The site on this target, a protein containing a class A beta-lactamase catalytic domain, posed a mixed chemical problem. Its helices and loops presented leucine, methionine and tyrosine among many lysines and arginines, whose long side chains have greasy stems and charged tips. A binder had to cover nonpolar surface while leaving those charges paired or exposed to water. All structures and binding effects described here were predicted by computation, not measured.

Target sequence: MLKDGITEIIQKYDIDAGVIVKHGDQIMYQHQAEKIFPAGSLIDLAIAAYIEDQWKKIPEVVDEKMEVTDLSCVRGAGIIGDLRRTNWSVRDLVYLTSALLDNVATNLLIEKFDIYEIDEWLKKNYPGIRLGRELMRYSANGQDNECTAISIDKLITHLMTTQNLFCALVRKGLSNHTIPTDLTFYGDNLLTYNKLGRDRQARHEVCAFMTKKAPVFCTVLSSYEGRNIEDRLFFQELSKLIFSHVKSADFEK

Starting nanobody sequence: QVQLQESGGGLVQAGGSLRLSCAVSGSTVSDFFMDWYRQAPGKQRELVASLILDDLTIYADSVKGRFTITRDNAKNTVYLQMNSLKPEDTAVYYCHALPIIISASPSDWDYWGQGTQVTVSS

A model of the two together, with the target as the first chain:
Amino acid sequence: MLKDGITEIIQKYDIDAGVIVKHGDQIMYQHQAEKIFPAGSLIDLAIAAYIEDQWKKIPEVVDEKMEVTDLSCVRGAGIIGDLRRTNWSVRDLVYLTSALLDNVATNLLIEKFDIYEIDEWLKKNYPGIRLGRELMRYSANGQDNECTAISIDKLITHLMTTQNLFCALVRKGLSNHTIPTDLTFYGDNLLTYNKLGRDRQARHEVCAFMTKKAPVFCTVLSSYEGRNIEDRLFFQELSKLIFSHVKSADFEK
Amino acid sequence: QVQLQESGGGLVQAGGSLRLSCAVSGSTVSDFFMDWYRQAPGKQRELVASLILDDLTIYADSVKGRFTITRDNAKNTVYLQMNSLKPEDTAVYYCHALPIIISASPSDWDYWGQGTQVTVSS
């Protein structure tokens, strides 16, 4: 059974995990769904939801342009720092955070919309998510970026099911397969959406698998002490188990 | 009923050019995010080019500067211009359409063409 298999995989590895698996509206599995983890770049989903809220009020906000400077550029994932183009719309930056985990794009959005405004909105709308710093930078007050599996599940569910042009753009970014994934590794015949999150001692993935009956939402947060070589194997074993059930068609109601 | 029809594939010498076309029927091309994918024998299907909005295009690193995706709304068609072709570009190329508005029916999550073969000889 899927539940027993997920539990066995979690117990096999020396990894502290938060997991939620949902089929449409039905929770198929939960484990430590309220536990707080460092968010890594999963914070991009929360920022996108905030910008969606602003866009609903002021639709032209997504057409506003941001200028990349030497001070904007941080190292890590993404493409903006490597390109000659320095002028990017809010719309383009949202796509890049969804598709390519672009740290420069994320930080430009945080600068544009103000870290405290975003965090206060998150406290009200997505308890369990905190925005305390820009990516690849220290927090000014010691607050890290935080999330829970249940709050990330609520975010991905909202973004994947909401009928508007903003969420359509985010979904398009999440459907981009230019970055290899661990959790969707065995899903080669399904339309899939995913977002990775990494931090010094955390590895996360959230994904949606578009099945014949209803989407499957899968959120896997993990943290570990020191260097953990087994974290990719953990995600790939989960991927194999989940997709074996989906391919057998009995994941359908 | 939405259908995607690719054309323009074939055999070409290394350094040559091809233009692929994807004609959309049963809906308006601007209702979709339009992509080109390719699949070489024994490899996973990979994204080649994506037309997100009018002013944002995304390319795989292996094709940047050589391939260009464009759209002609009047002809309801998306193109992939492929220049400076290499043997490594040999693959079946697929047109892909992802609806901007989510369908109520799961069978309409996305649409694929049948593919067109591109073969680049050394």

Residues were numbered sequentially along each chain, not by an antibody scheme. Each mutant was made from the running best, initially the starting nanobody, and compared with it.

## Mutant 1: I102P

I102P, in CDR3, was strongly disfavored by the calculation. The binder's Ile102 had rested against target Arg171 and made a backbone hydrogen bond to target Gln163. With proline, no reliable binding arrangement emerged. Proline restricts the backbone and lacks an amide hydrogen, either of which could have disturbed this part of the loop.

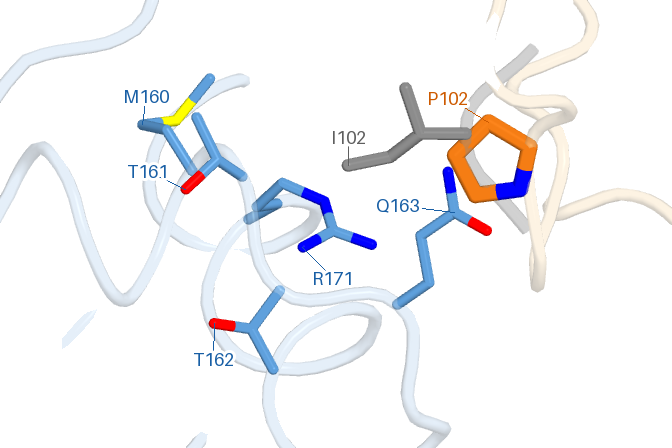
The I102P site near target Gln163 and Arg171, with the old side chain in gray, the new one in orange and target residues in blue. Throughout, dashed lines are the polar contacts of just the one model drawn; the text follows the consensus of the predictions, so the two can differ.

## Mutant 2: L98T

The CDR3 swap L98T was predicted to bind much worse. The binder's Leu98 had nestled against target Lys172 and Leu191, whereas the threonine mutant could not be placed with confidence. Shorter and partly polar, threonine was probably a poor match for a lysine stem and a leucine.

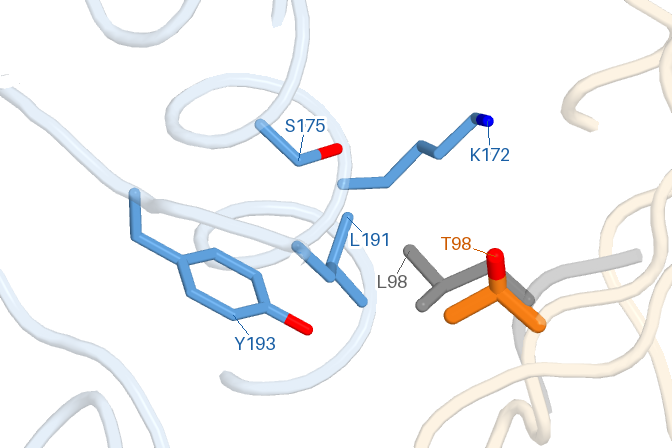
L98T beside target Lys172, Ser175, Leu191 and Tyr193.

## Mutant 3: I101L

With I101L in CDR3, the nanobody was more likely to bind, by the model. Its Ile101 had only grazed target Gln163, while leucine settled against target Asn164. Elsewhere, target Asn176 gained contact with the binder's Leu47 and a hydrogen bond with its Ser50. Moving the side-chain branch away from the backbone may have let the nanobody seat better. This mutant became the running best.

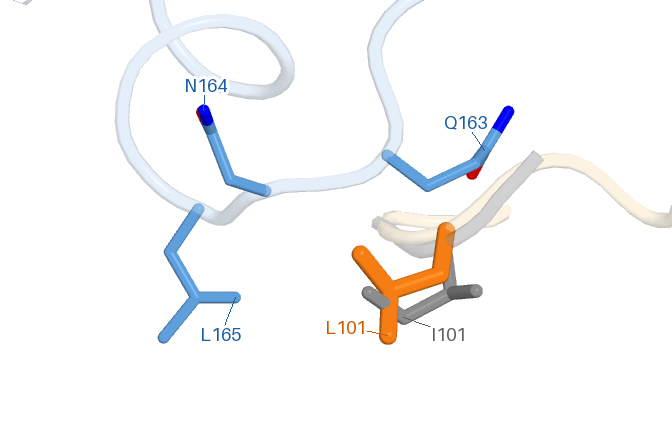
I101L alongside target Gln163, Asn164 and Leu165.

## Mutant 4: D110N

The calculation heavily disfavored D110N, also in CDR3. Asparagine touched target Leu191 just as aspartate had, so the local contact did not explain the result. The surrounding loop did change: the binder's Leu98 lost target Leu191, and its Trp109 lost a hydrogen bond to the backbone of target Thr211. New packing of binder Pro106 against target Met210 and Lys213, and of Trp109 against target Met160, did not compensate. Aspartate may have helped hold the loop's shape.

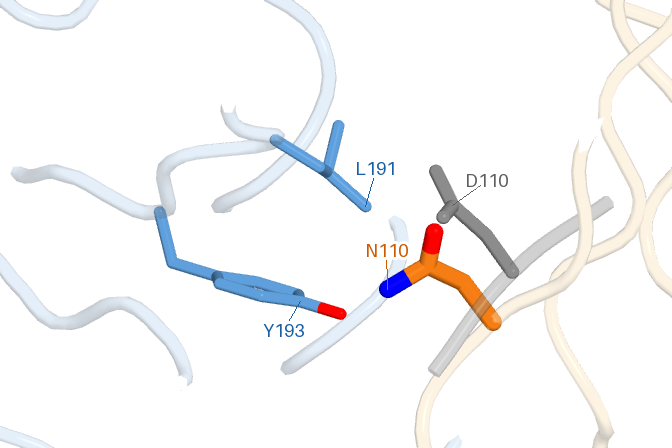
D110N near target Leu191 and Tyr193.

## Mutant 5: L98I

L98I was predicted to bind far worse. Where the binder's leucine had fitted against target Lys172 and Leu191, isoleucine merely brushed those residues and target Ser175 and Tyr193. Because the two side chains are isomers, the result suggested that shape mattered beyond hydrophobicity. Isoleucine, like threonine, branches next to the backbone.

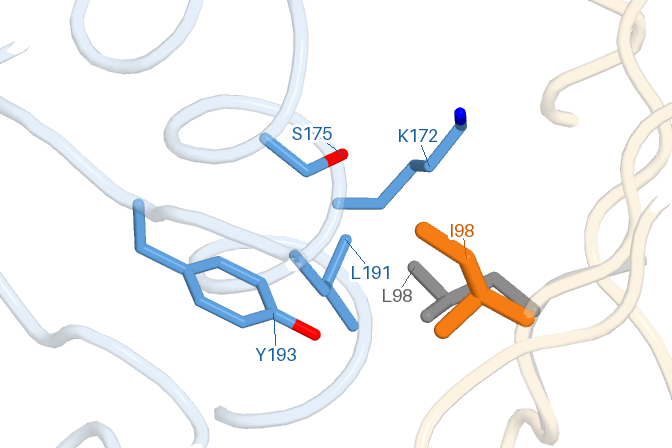
L98I among target Lys172, Ser175, Leu191 and Tyr193.

## Mutant 6: I52W

In CDR2, I52W made the nanobody much less likely to bind, by the model. The binder's Ile52 had lain against target Tyr95 and Lys172, and tryptophan yielded no dependable complex. The large, rigid indole may not have fitted a space that suited a compact aliphatic group.

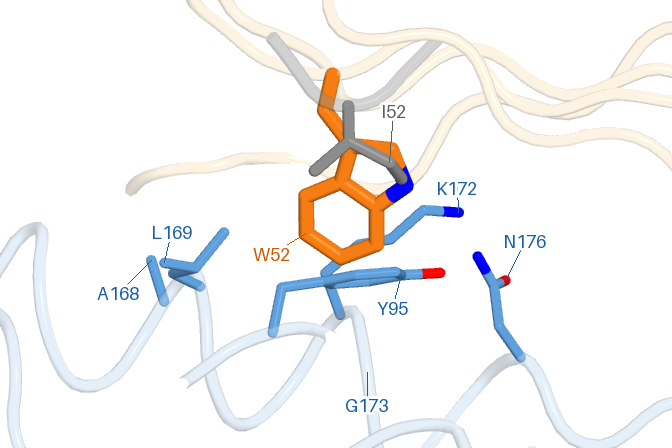
I52W, overlaid on the earlier design's pose, near target Tyr95, Leu169, Lys172 and Asn176.

## Mutant 7: I100L and S107G

The CDR3 pair I100L and S107G was favored by the calculation. In the running best, Ile100 had only skimmed target Leu165, Ala168 and Arg171. Leucine packed against Leu165 and made a backbone hydrogen bond to Arg171. The binder's Ser107 had lacked a steady partner, but glycine formed a main-chain hydrogen bond with the backbone of target Lys212, perhaps because it can adopt angles that other residues resist.

The binder's Phe33 and Leu53 also gained target Leu169, and its Asp55 gained a backbone hydrogen bond to target Arg85, although its Leu47 lost target Asn176. Neither swap could be credited alone. Both joined I101L in the running best.

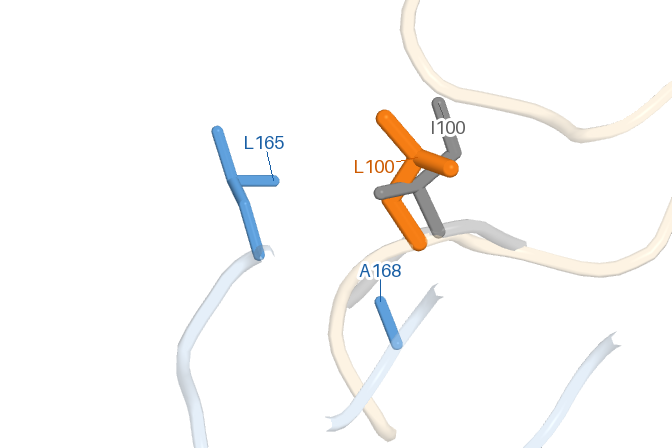
I100L next to target Leu165 and Ala168.

## Mutant 8: D55N and L98G

Combining D55N in CDR2 with L98G gave a mutant predicted to bind much worse, with no trustworthy pose. The binder's Asp55 had formed a salt bridge and a backbone hydrogen bond with target Arg85, while lying near the like-charged target Asp92. Asparagine would remove both the repulsion and the salt bridge, and glycine would remove the side chain that met target Lys172 and Leu191. Their contributions could not be separated.

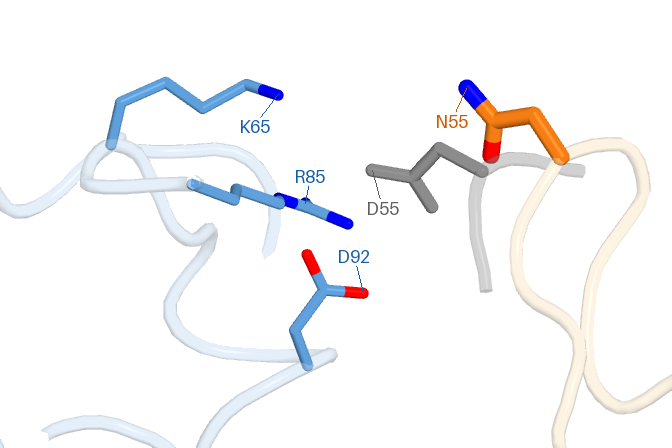
D55N, overlaid on the earlier design's pose, with target Lys65, Arg85 and Asp92.

## Mutant 9: I52L and D110S

I52L together with D110S was strongly disfavored by the calculation. The binder's Ile52 had contacted target Tyr95 and Lys172, and its Asp110 target Leu191, but the mutant's placement was uncertain. Leucine changed the branching and serine removed a charge. Since D110N had fared badly alone, the loss could not be pinned on leucine.

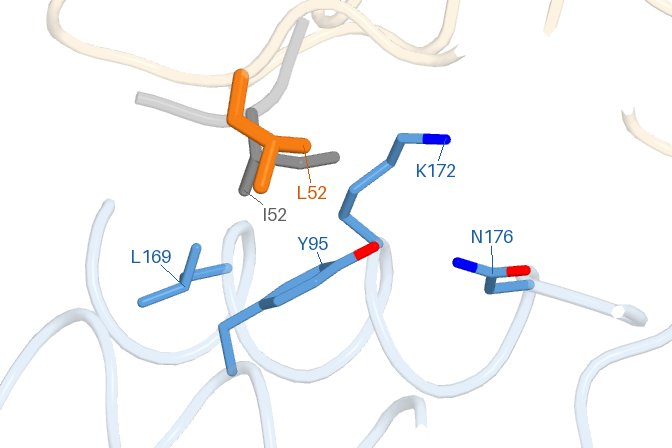
I52L near target Tyr95, Leu169, Lys172 and Asn176.

## Mutant 10: I52T

I52T left the nanobody far less likely to bind, by the model, and no convincing complex formed. Threonine kept isoleucine's branching but offered less nonpolar surface to target Tyr95 and Lys172. Together with the tryptophan result, this suggested that the position needed both a close fit and hydrophobic character.

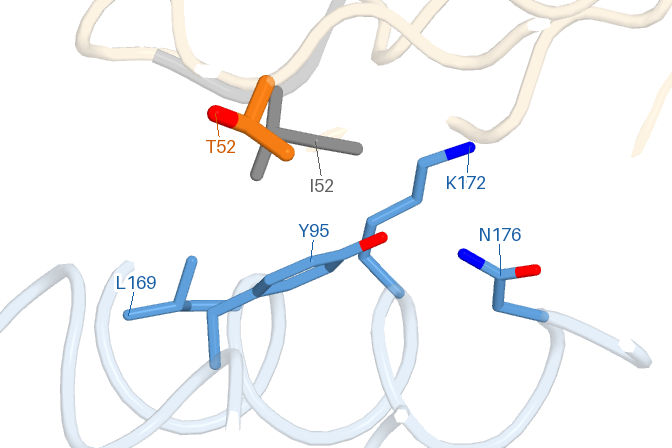
I52T facing target Tyr95, Leu169, Lys172 and Asn176.

## Mutant 11: F33L and L53M

F33L in CDR1, paired with L53M in CDR2, was predicted to bind far worse. The binder's Phe33 had covered target Ala168, Leu169 and Lys172, and its Leu53 had met target Arg91, Asp92 and Leu169. The mutant found no secure pose. Both replacements were nonpolar, so losing the flat ring, adding a more flexible chain, or both may have spoiled the fit.

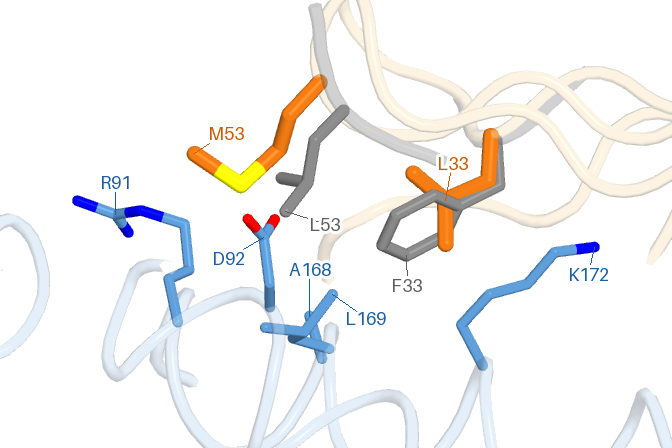
F33L and L53M, overlaid on the earlier design's pose, with target Arg91, Asp92, Ala168, Leu169 and Lys172.

## Mutant 12: L101P and G107F

The calculation strongly disfavored L101P with G107F. The binder's Leu101 had rested on target Asn164 and its Gly107 had bonded to the backbone of target Lys212, whereas the mutant could not be positioned reliably. Both swaps narrowed the backbone angles available to CDR3, and either might have distorted it.

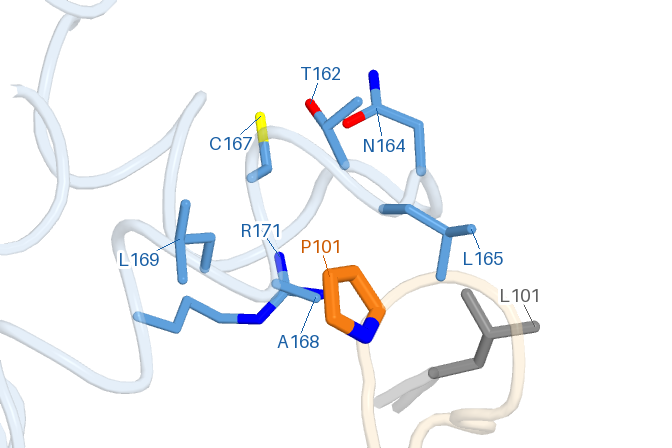
L101P, overlaid on the earlier design's pose, near target Asn164, Leu165, Ala168 and Arg171.

## Mutant 13: L53W and L101F

A mutant carrying L53W and L101F was much less likely to bind, by the model. The binder's leucines had fitted against target Arg91, Asp92 and Leu169 at position 53, and target Asn164 at position 101. With aromatic rings there, the binding geometry was unresolved. Crowding at either position was a plausible cause.

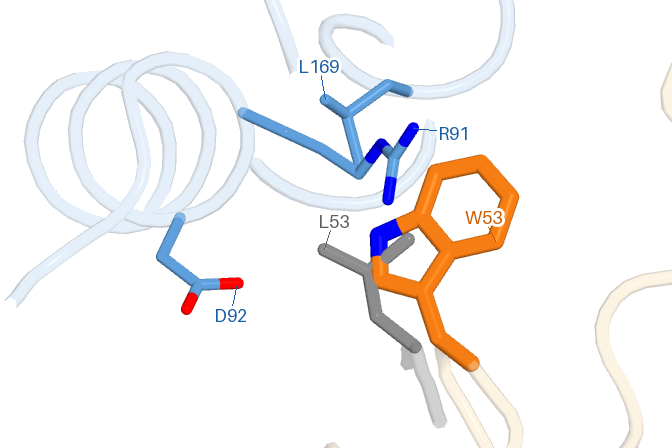
L53W beside target Arg91, Asp92 and Leu169.

## Mutant 14: L98Y and I102W

L98Y with I102W was predicted to bind much worse and gave no credible pose. Large rings replaced the binder's Leu98, which had met target Lys172 and Leu191, and its Ile102, which had engaged target Gln163 and Arg171. The outcome was consistent with a need for leucine's shape at position 98, but left tryptophan's own effect unknown.

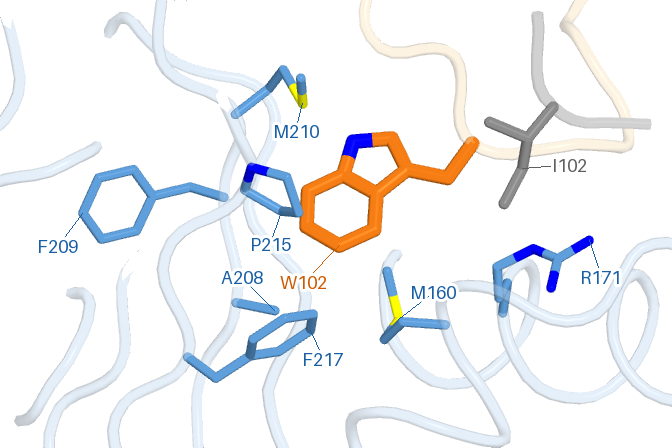
I102W among target Met160, Arg171, Met210, Pro215 and Phe217.

## The final design

Mutant 7, carrying I100L, I101L and S107G, was the best overall. It had a confidently modelled interface and was predicted to bind far better than the starting nanobody.

Final sequence: QVQLQESGGGLVQAGGSLRLSCAVSGSTVSDFFMDWYRQAPGKQRELVASLILDDLTIYADSVKGRFTITRDNAKNTVYLQMNSLKPEDTAVYYCHALPLLISASPGDWDYWGQGTQVTVSS

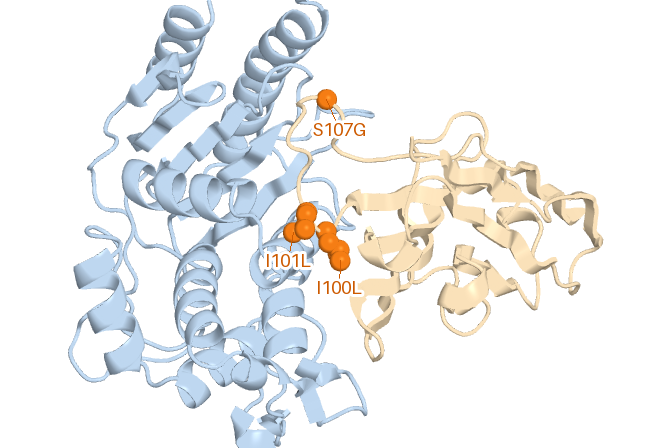
The final complex, with the target in pale blue, the binder in pale orange and side chains that differ from the start as orange spheres.

## What the predictions favored

The predictions favored closely fitting nonpolar side chains around target Lys172. The binder supplied Phe33, Ile52 and Leu98, while its Asp35 paired with the charge. Its Ile52, Leu56 and Ile58 covered target Tyr95, and its Leu53 reached target Leu169. Binder Asp35, Leu56 and Ile58 were never varied, nor was Trp109, which lay against target Met210 and Pro215.

In CDR3, the model preferred leucine at 101 against target Asn164 and, as a pair, leucine at 100 against target Leu165 with glycine at 107 beside target Lys212. It also favored keeping Ile102 and Asp110.

The swaps to avoid, by these predictions, were polar or reshaped side chains at 52 and 98, proline at 102 and neutralization of 110. Added aromatic bulk was disfavored wherever it was tried, though mostly in paired swaps. Even exchanging leucine and isoleucine changed the predicted binding, in a direction that depended on the position.